The target is an anti-sigma-factor antagonist from Sediminispirochaeta. Its binding site combines a patch of loop and helix, carrying aromatic and small polar side chains, with a helical surface where hydrophobic residues lie beside acidic ones.

Target sequence: MERGRYFVAEREGITFIRMVGNLKYTGSSGFDMFLDDFLSQEYRDVVVDLSDAVFIDSTNLGLLARIAERSRRMGKPPVTLISPHNDINRILRSVRFDRIFHIVSSLDTPESLEELEVGGSHTASQQNDNLNMILRAHKALINLDDANRHEFQDVVDLLEQHQQKQNG

The starting design was a 67-residue minibinder: MRDDDDDEDDFIIAEQLEIAAFAVKNDNSDDFRDLVERILKRLAKRAGSEEGKRLIEELIEALKKRQ

The binder's first helix reached across both parts of the site, while its second lay along the target from Glu151 to His162. A script chose the swaps, applying each round's to the best design so far. All structures and changes in binding described here were computed, not measured.

## Round 1: F22D

Binding after F22D was predicted to be weaker. Phe22, in the binder's first helix, had rested against target Tyr25, Asn130, Leu131, Ile134 and Leu159. With aspartate there, the binder could not be placed reliably, perhaps because this design depended on the ring to cover that largely hydrophobic patch.

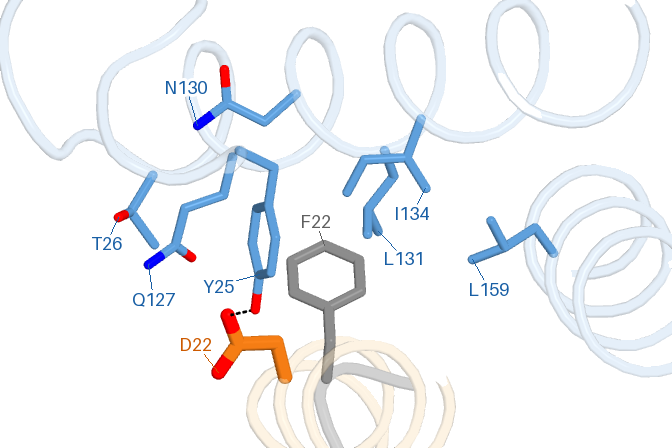
F22D near target Tyr25, Leu131 and Ile134, with the old side chain gray, the new one orange and target residues blue. Throughout, dashed lines are the polar contacts of just the one model drawn; the text follows the consensus of the predictions, so the two can differ.

## Round 2: D31E

Our calculations indicated that D31E favored complex formation, and the swap was kept. Neither acid at this second-helix position made a lasting contact with the target. Binder Asn26 settled against target His162 as binder Asp27 lost its hydrogen bond to it, but that exchange does not clearly explain the gain.

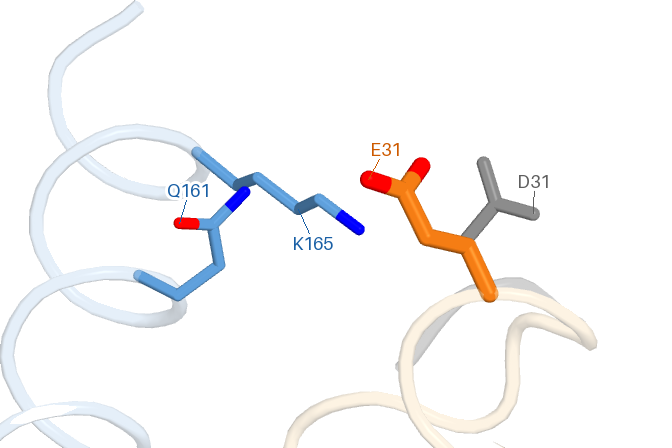
D31E, shown with target Gln161 and Lys165.

## Round 3: I39F

I39F was evaluated for its effect on binding, and the prediction was favorable. Ile39, in the binder's second helix, had touched target Asp154 and Leu158. Phenylalanine kept both and reached Val155 too, probably filling the space better. Binder Glu18 also gained a hydrogen bond to target Tyr25, while binder Glu8 lost its salt bridge to target Arg93. The swap was carried forward.

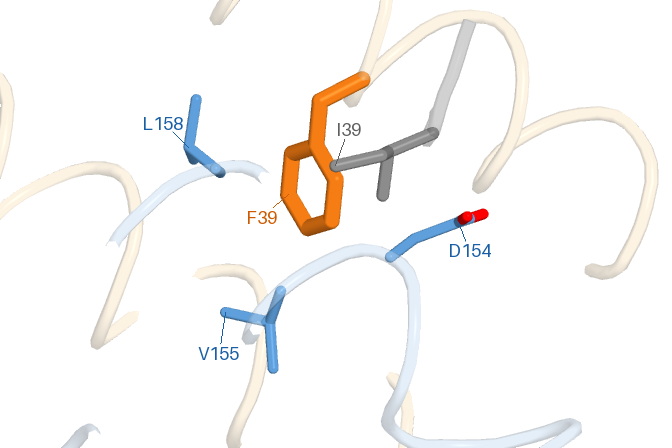
I39F beside target Asp154, Val155 and Leu158.

## Round 4: Q16G

The model suggested that Q16G left affinity much lower than before. From the first helix, binder Gln16 had hydrogen-bonded to the backbone of target Glu151 and leaned on Val155. Glycine made neither contact, and its flexibility may also have destabilized the helix.

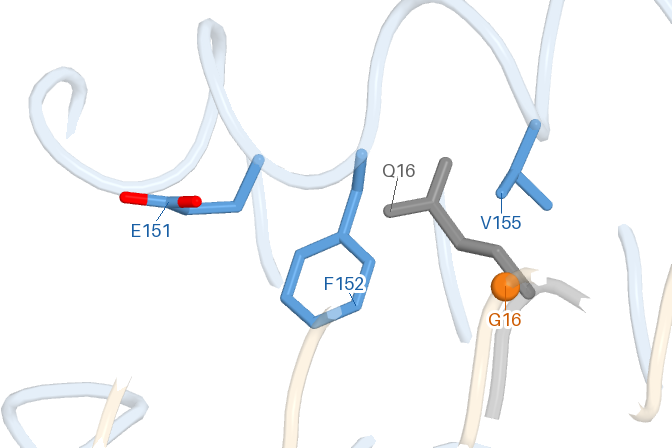
Q16G with target Glu151, Phe152 and Val155.

## Round 5: V36E

V36E seemed to diminish predicted affinity sharply. Val36, in the binder's second helix, had sat against target Leu158, and the glutamate variant gave no dependable binding arrangement. A likely reason is the cost of pulling a charge out of water to face a leucine.

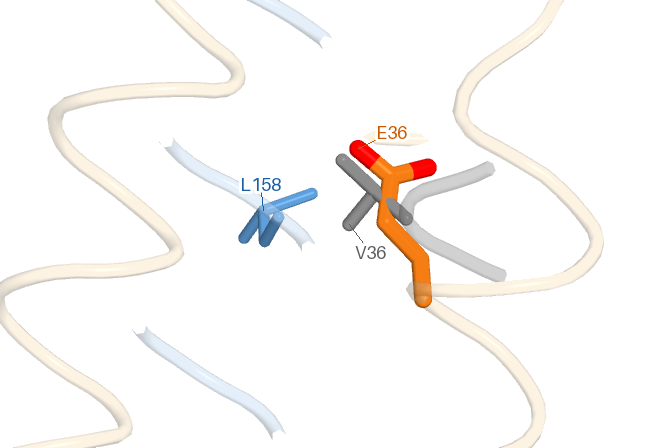
V36E and target Leu158.

## Round 6: I12V/R42Y

When I12V/R42Y was introduced, we saw looser predicted binding. In the binder's first helix, Val12 preserved isoleucine's contacts with target Glu151 and Phe152. In the second, Tyr42 only grazed target Asp154, with which arginine had formed a salt bridge. The lost charge pair was the more obvious suspect, though this round alone could not separate the swaps.

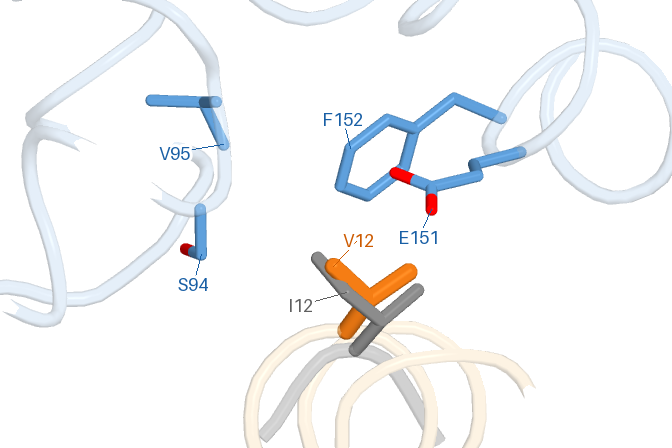
I12V among target Ser94, Glu151 and Phe152.

## Round 7: R2K/F39V

Modelled binding after R2K/F39V was weaker. Arg2, in the binder's opening loop, had hydrogen-bonded to the backbone of target Ser94 and lain against the like-charged Arg96, whereas lysine found no steady partner. Binder Val39 reached target Asp154 but fell short of Val155 and Leu158. Either loss could have mattered.

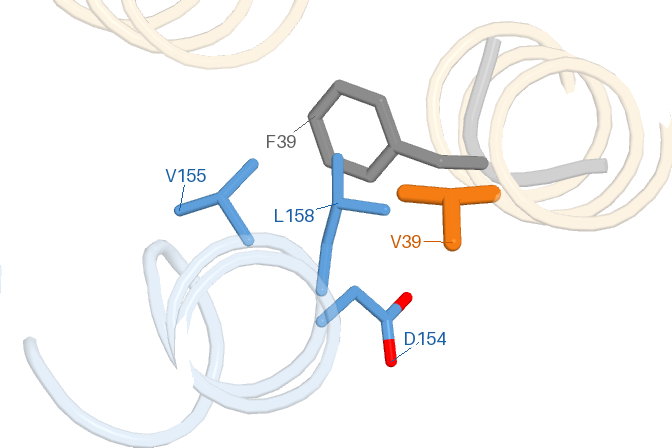
F39V beside target Asp154, Val155 and Leu158.

## Round 8: R42Y

Our calculations indicated that R42Y alone strongly disfavored complex formation. Tyrosine again gave up the salt bridge to target Asp154 for a glancing touch, which suggests that this spot needs a positive charge. The setback was larger than in round 6, so I12V apparently softened it there, for reasons the contacts do not make clear.

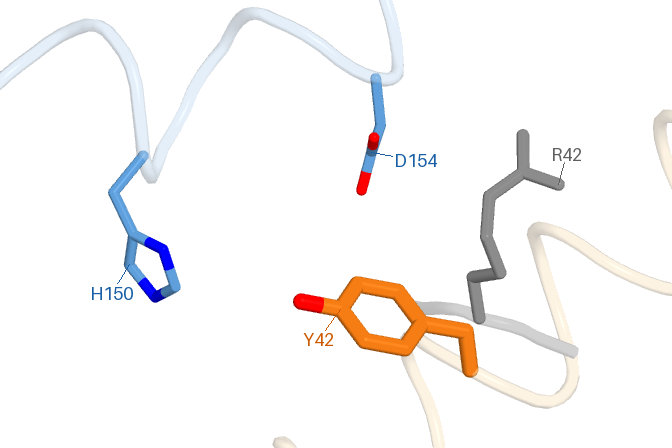
R42Y with target His150 and Asp154.

## Round 9: Q16Y

Q16Y was assessed for its effect on binding, and the computed verdict was very unfavorable. No convincing placement of the binder emerged. Since both glycine and tyrosine fared badly here, glutamine probably offered a useful combination: enough reach to bond with the backbone of target Glu151, and a slim fit beside Val155.

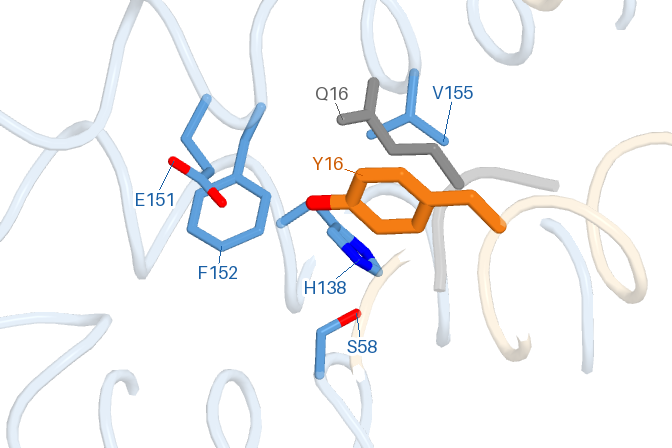
Q16Y among target His138, Glu151, Phe152 and Val155.

## Round 10: R46H

The model put affinity after R46H far lower than before. Arg46, in the binder's second helix, had formed a salt bridge with target Asp154 and hydrogen bonds to the backbone of His150 and Glu151. Histidine is shorter and usually neutral, so it probably could not do the same job, although the resulting complex was too uncertain to inspect.

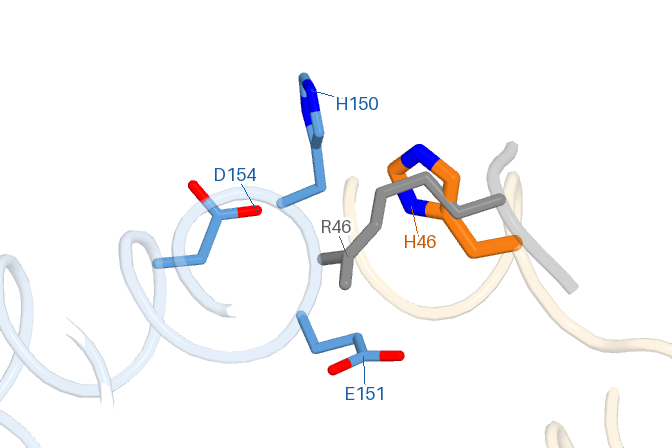
R46H near target His150, Glu151 and Asp154.

## Round 11: E18L

E18L appeared to reduce computed affinity greatly. Glu18, in the binder's first helix, had lain against target Tyr25 and hydrogen-bonded to it. A leucine side chain cannot make that bond, and the variant had no trustworthy docked position. The missing bond may be only part of the explanation for so large a drop.

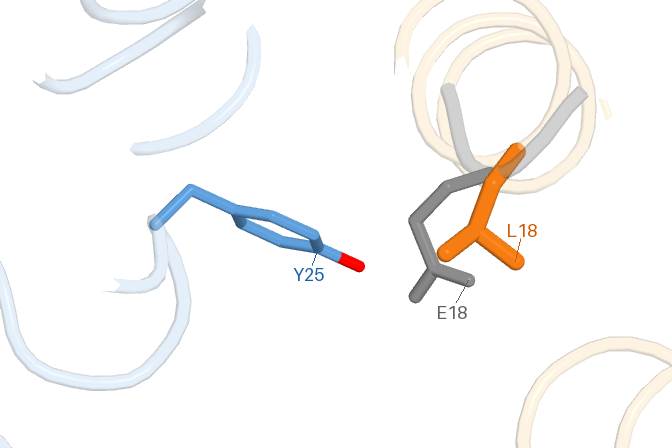
E18L and target Tyr25.

## Round 12: V36Y

With V36Y introduced, predicted binding held roughly steady. Tyrosine only brushed target Leu158, where valine had packed against it. Elsewhere, binder Gln16 gained contact with target Phe152 and binder Glu18 let go of target Tyr25, so gains and losses may have balanced. The best design so far kept its valine.

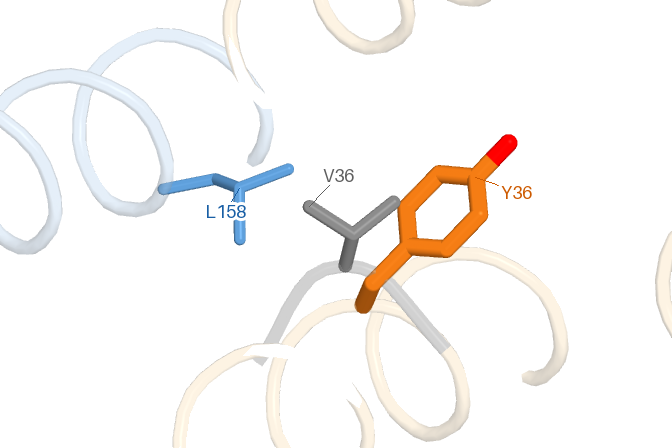
V36Y beside target Leu158.

## Round 13: F11N

Binding after F11N was expected to be weaker. Phe11, in the binder's first helix, had nestled among target Phe55, Asp57, Ser58, Leu61 and Ile91. Asparagine held on to none of them, presumably being too small and polar for a pocket with so much hydrophobic lining.

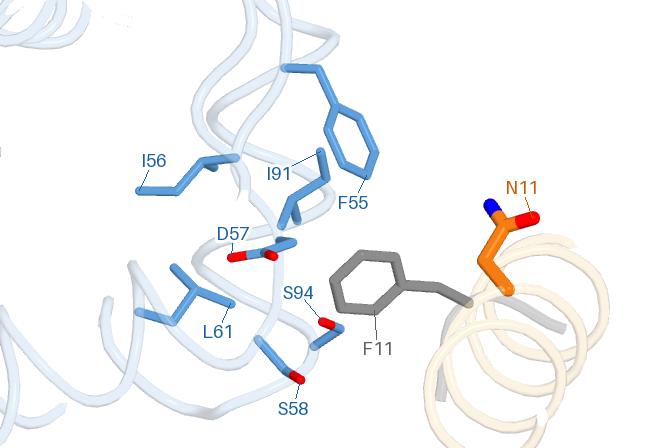
F11N among target Phe55, Asp57, Leu61 and Ile91.

## Round 14: I19Y

The calculations indicated that I19Y heavily disfavored complex formation. Ile19, in the binder's first helix, had fitted against target Ile134, His138, Val155 and Leu159. Tyrosine traded target Leu159 for Tyr25 and added hydrogen bonds to Ser58 and Thr59, while binder Glu18 lost its hold on target Tyr25. The larger ring may have disturbed the surrounding fit more than its new bonds could repay.

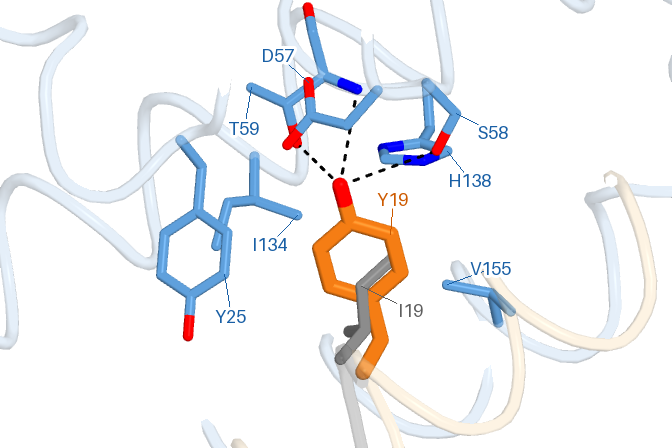
I19Y with target Tyr25, Ser58, Thr59, Ile134 and Val155.

## Round 15: F22D/N26A

F22D/N26A was evaluated for binding, and the prediction was favorable, so both first-helix swaps were kept. Binder Asp22 replaced the ring's broad packing with a hydrogen bond to target Tyr25. Binder Asn26 had rested on target Leu131, whereas alanine only skimmed that residue, Gln127, Asn128 and His162. Binder Glu15 gained contact with target Tyr25 and a bond to the backbone of Thr59.

F22D alone had lost ground in round 1. Alanine may have made room for a fit that suited aspartate, but N26A was never tried alone, and D31E and I39F had arrived in between, so neither new swap can take the credit.

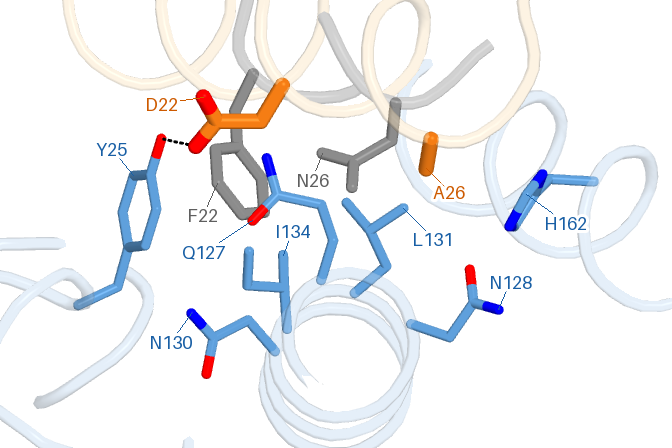
F22D/N26A near target Tyr25, Gln127, Leu131 and His162.

## Round 16: E15D/F32R

Introducing E15D/F32R gave looser modelled binding. Glu15, in the binder's first helix, had hydrogen-bonded to target Ser58 and Thr59. The shorter aspartate bonded only to Ser58 and stayed near the target's like-charged Asp57. In the second helix, binder Arg32 hydrogen-bonded to target Gln161 and His162 but lost phenylalanine's packing against Leu158 and Lys165. Either swap, or both, could have been responsible.

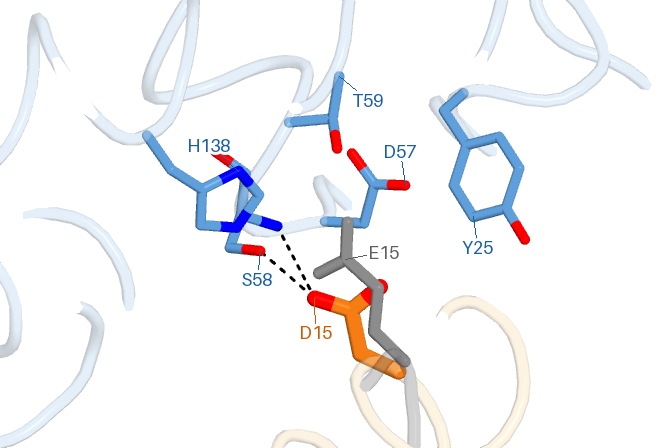
E15D with target Tyr25, Asp57, Ser58 and Thr59.

## Round 17: E8I

E8I seemed to enhance predicted affinity, and it was carried forward. Glu8, in the binder's acidic opening loop, had formed a salt bridge with target Arg90, while isoleucine lay against target Glu151 instead. Binder Asp9 no longer sat close to that glutamate, binder Asp6 gained a backbone hydrogen bond to target His150, and binder Arg46 paired with target Asp154. Shedding a negative charge may have helped the loop settle beside this acidic surface.

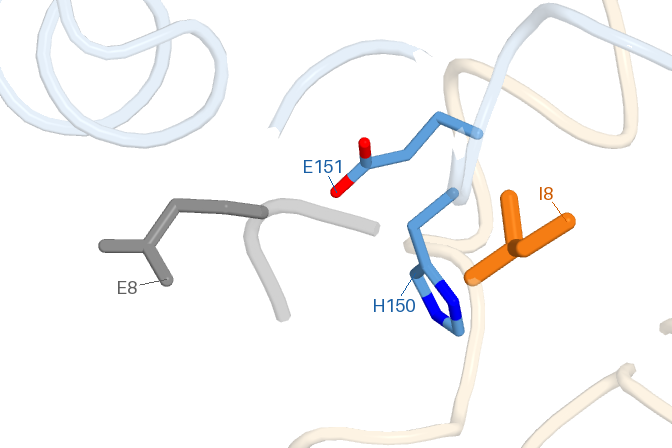
E8I near target His150 and Glu151, with the old binder laid onto the new pose.

## Round 18: V36Y

The model suggested that V36Y now left affinity much lower than before. As in round 12, tyrosine hardly met target Leu158, so the local contact does not explain the different result. This time, binder Asp6 and Glu15 lost contacts gained in rounds 17 and 15. Perhaps the newer arrangement had less room to absorb a bulky ring.

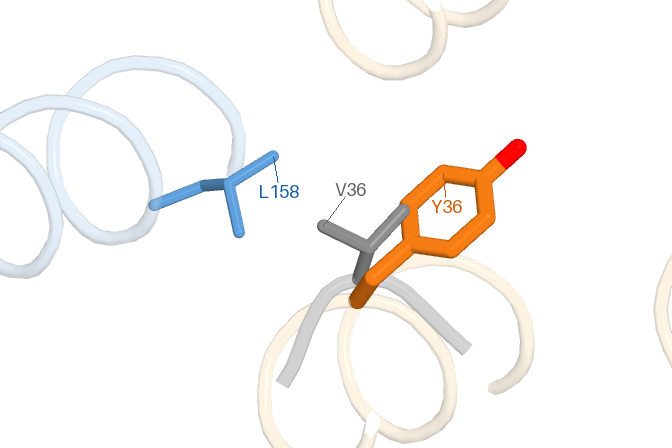
V36Y shown with target Leu158.

## Round 19: D22V

Binding after D22V was computed to be weaker. Valine made nonpolar contact with target Tyr25 and Leu131 but gave up aspartate's hydrogen bond to the tyrosine. Binder Glu15 also lost a bond to target Ser58. In this setting, the polar contacts were apparently worth more than a partial return to hydrophobic packing.

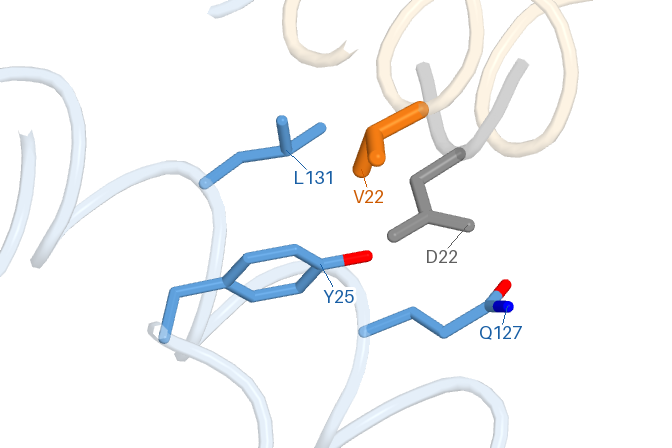
D22V with target Tyr25, Gln127 and Leu131.

## The final design

The overall best design came from round 17. It carried E8I/F22D/N26A/D31E/I39F and was predicted to bind far better than the start, with a confidently modelled interface.

Final sequence: MRDDDDDIDDFIIAEQLEIAADAVKADNSDEFRDLVERFLKRLAKRAGSEEGKRLIEELIEALKKRQ

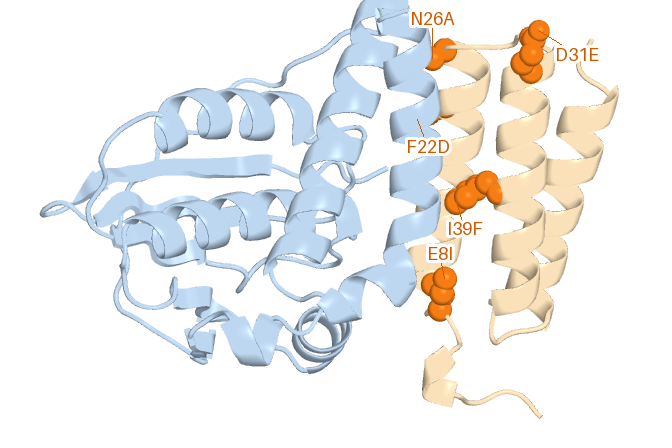
The whole final complex, with the target pale blue, the binder pale orange and side chains that differ from the start as orange spheres.

## What this target wants

Along the binder's second helix, the predictions favored long, positive side chains at 42 and 46, facing target Asp154 and the nearby backbone. They also favored hydrophobic cover for target Val155 and Leu158, with phenylalanine at binder position 39 and a compact valine at 36. Binder Phe32 added to that cover, though it was never changed alone.

On the first helix, they favored Phe11 against target Phe55 and Ile91, and Ile19 against target Ile134, Val155 and Leu159. Around these anchors, polar side chains were preferred: binder Gln16 at the backbone of target Glu151, Glu18 beside target Tyr25, and probably Glu15 at target Ser58 and Thr59. Binder Asp22 was favored in a design that also held Ala26, Glu31 and Phe39, but not in the starting one. At position 8 of the binder's loop, isoleucine did better than glutamate.

The predictions argued against replacing either of those arginines, putting glycine at 16 or tyrosine at 16 or 19, making 11 small and polar, or making 18 hydrophobic. At 36, an acid was costly, and tyrosine was tolerated in one design but damaging in a later one, so a swap is worth rechecking whenever the rest of the binder has changed.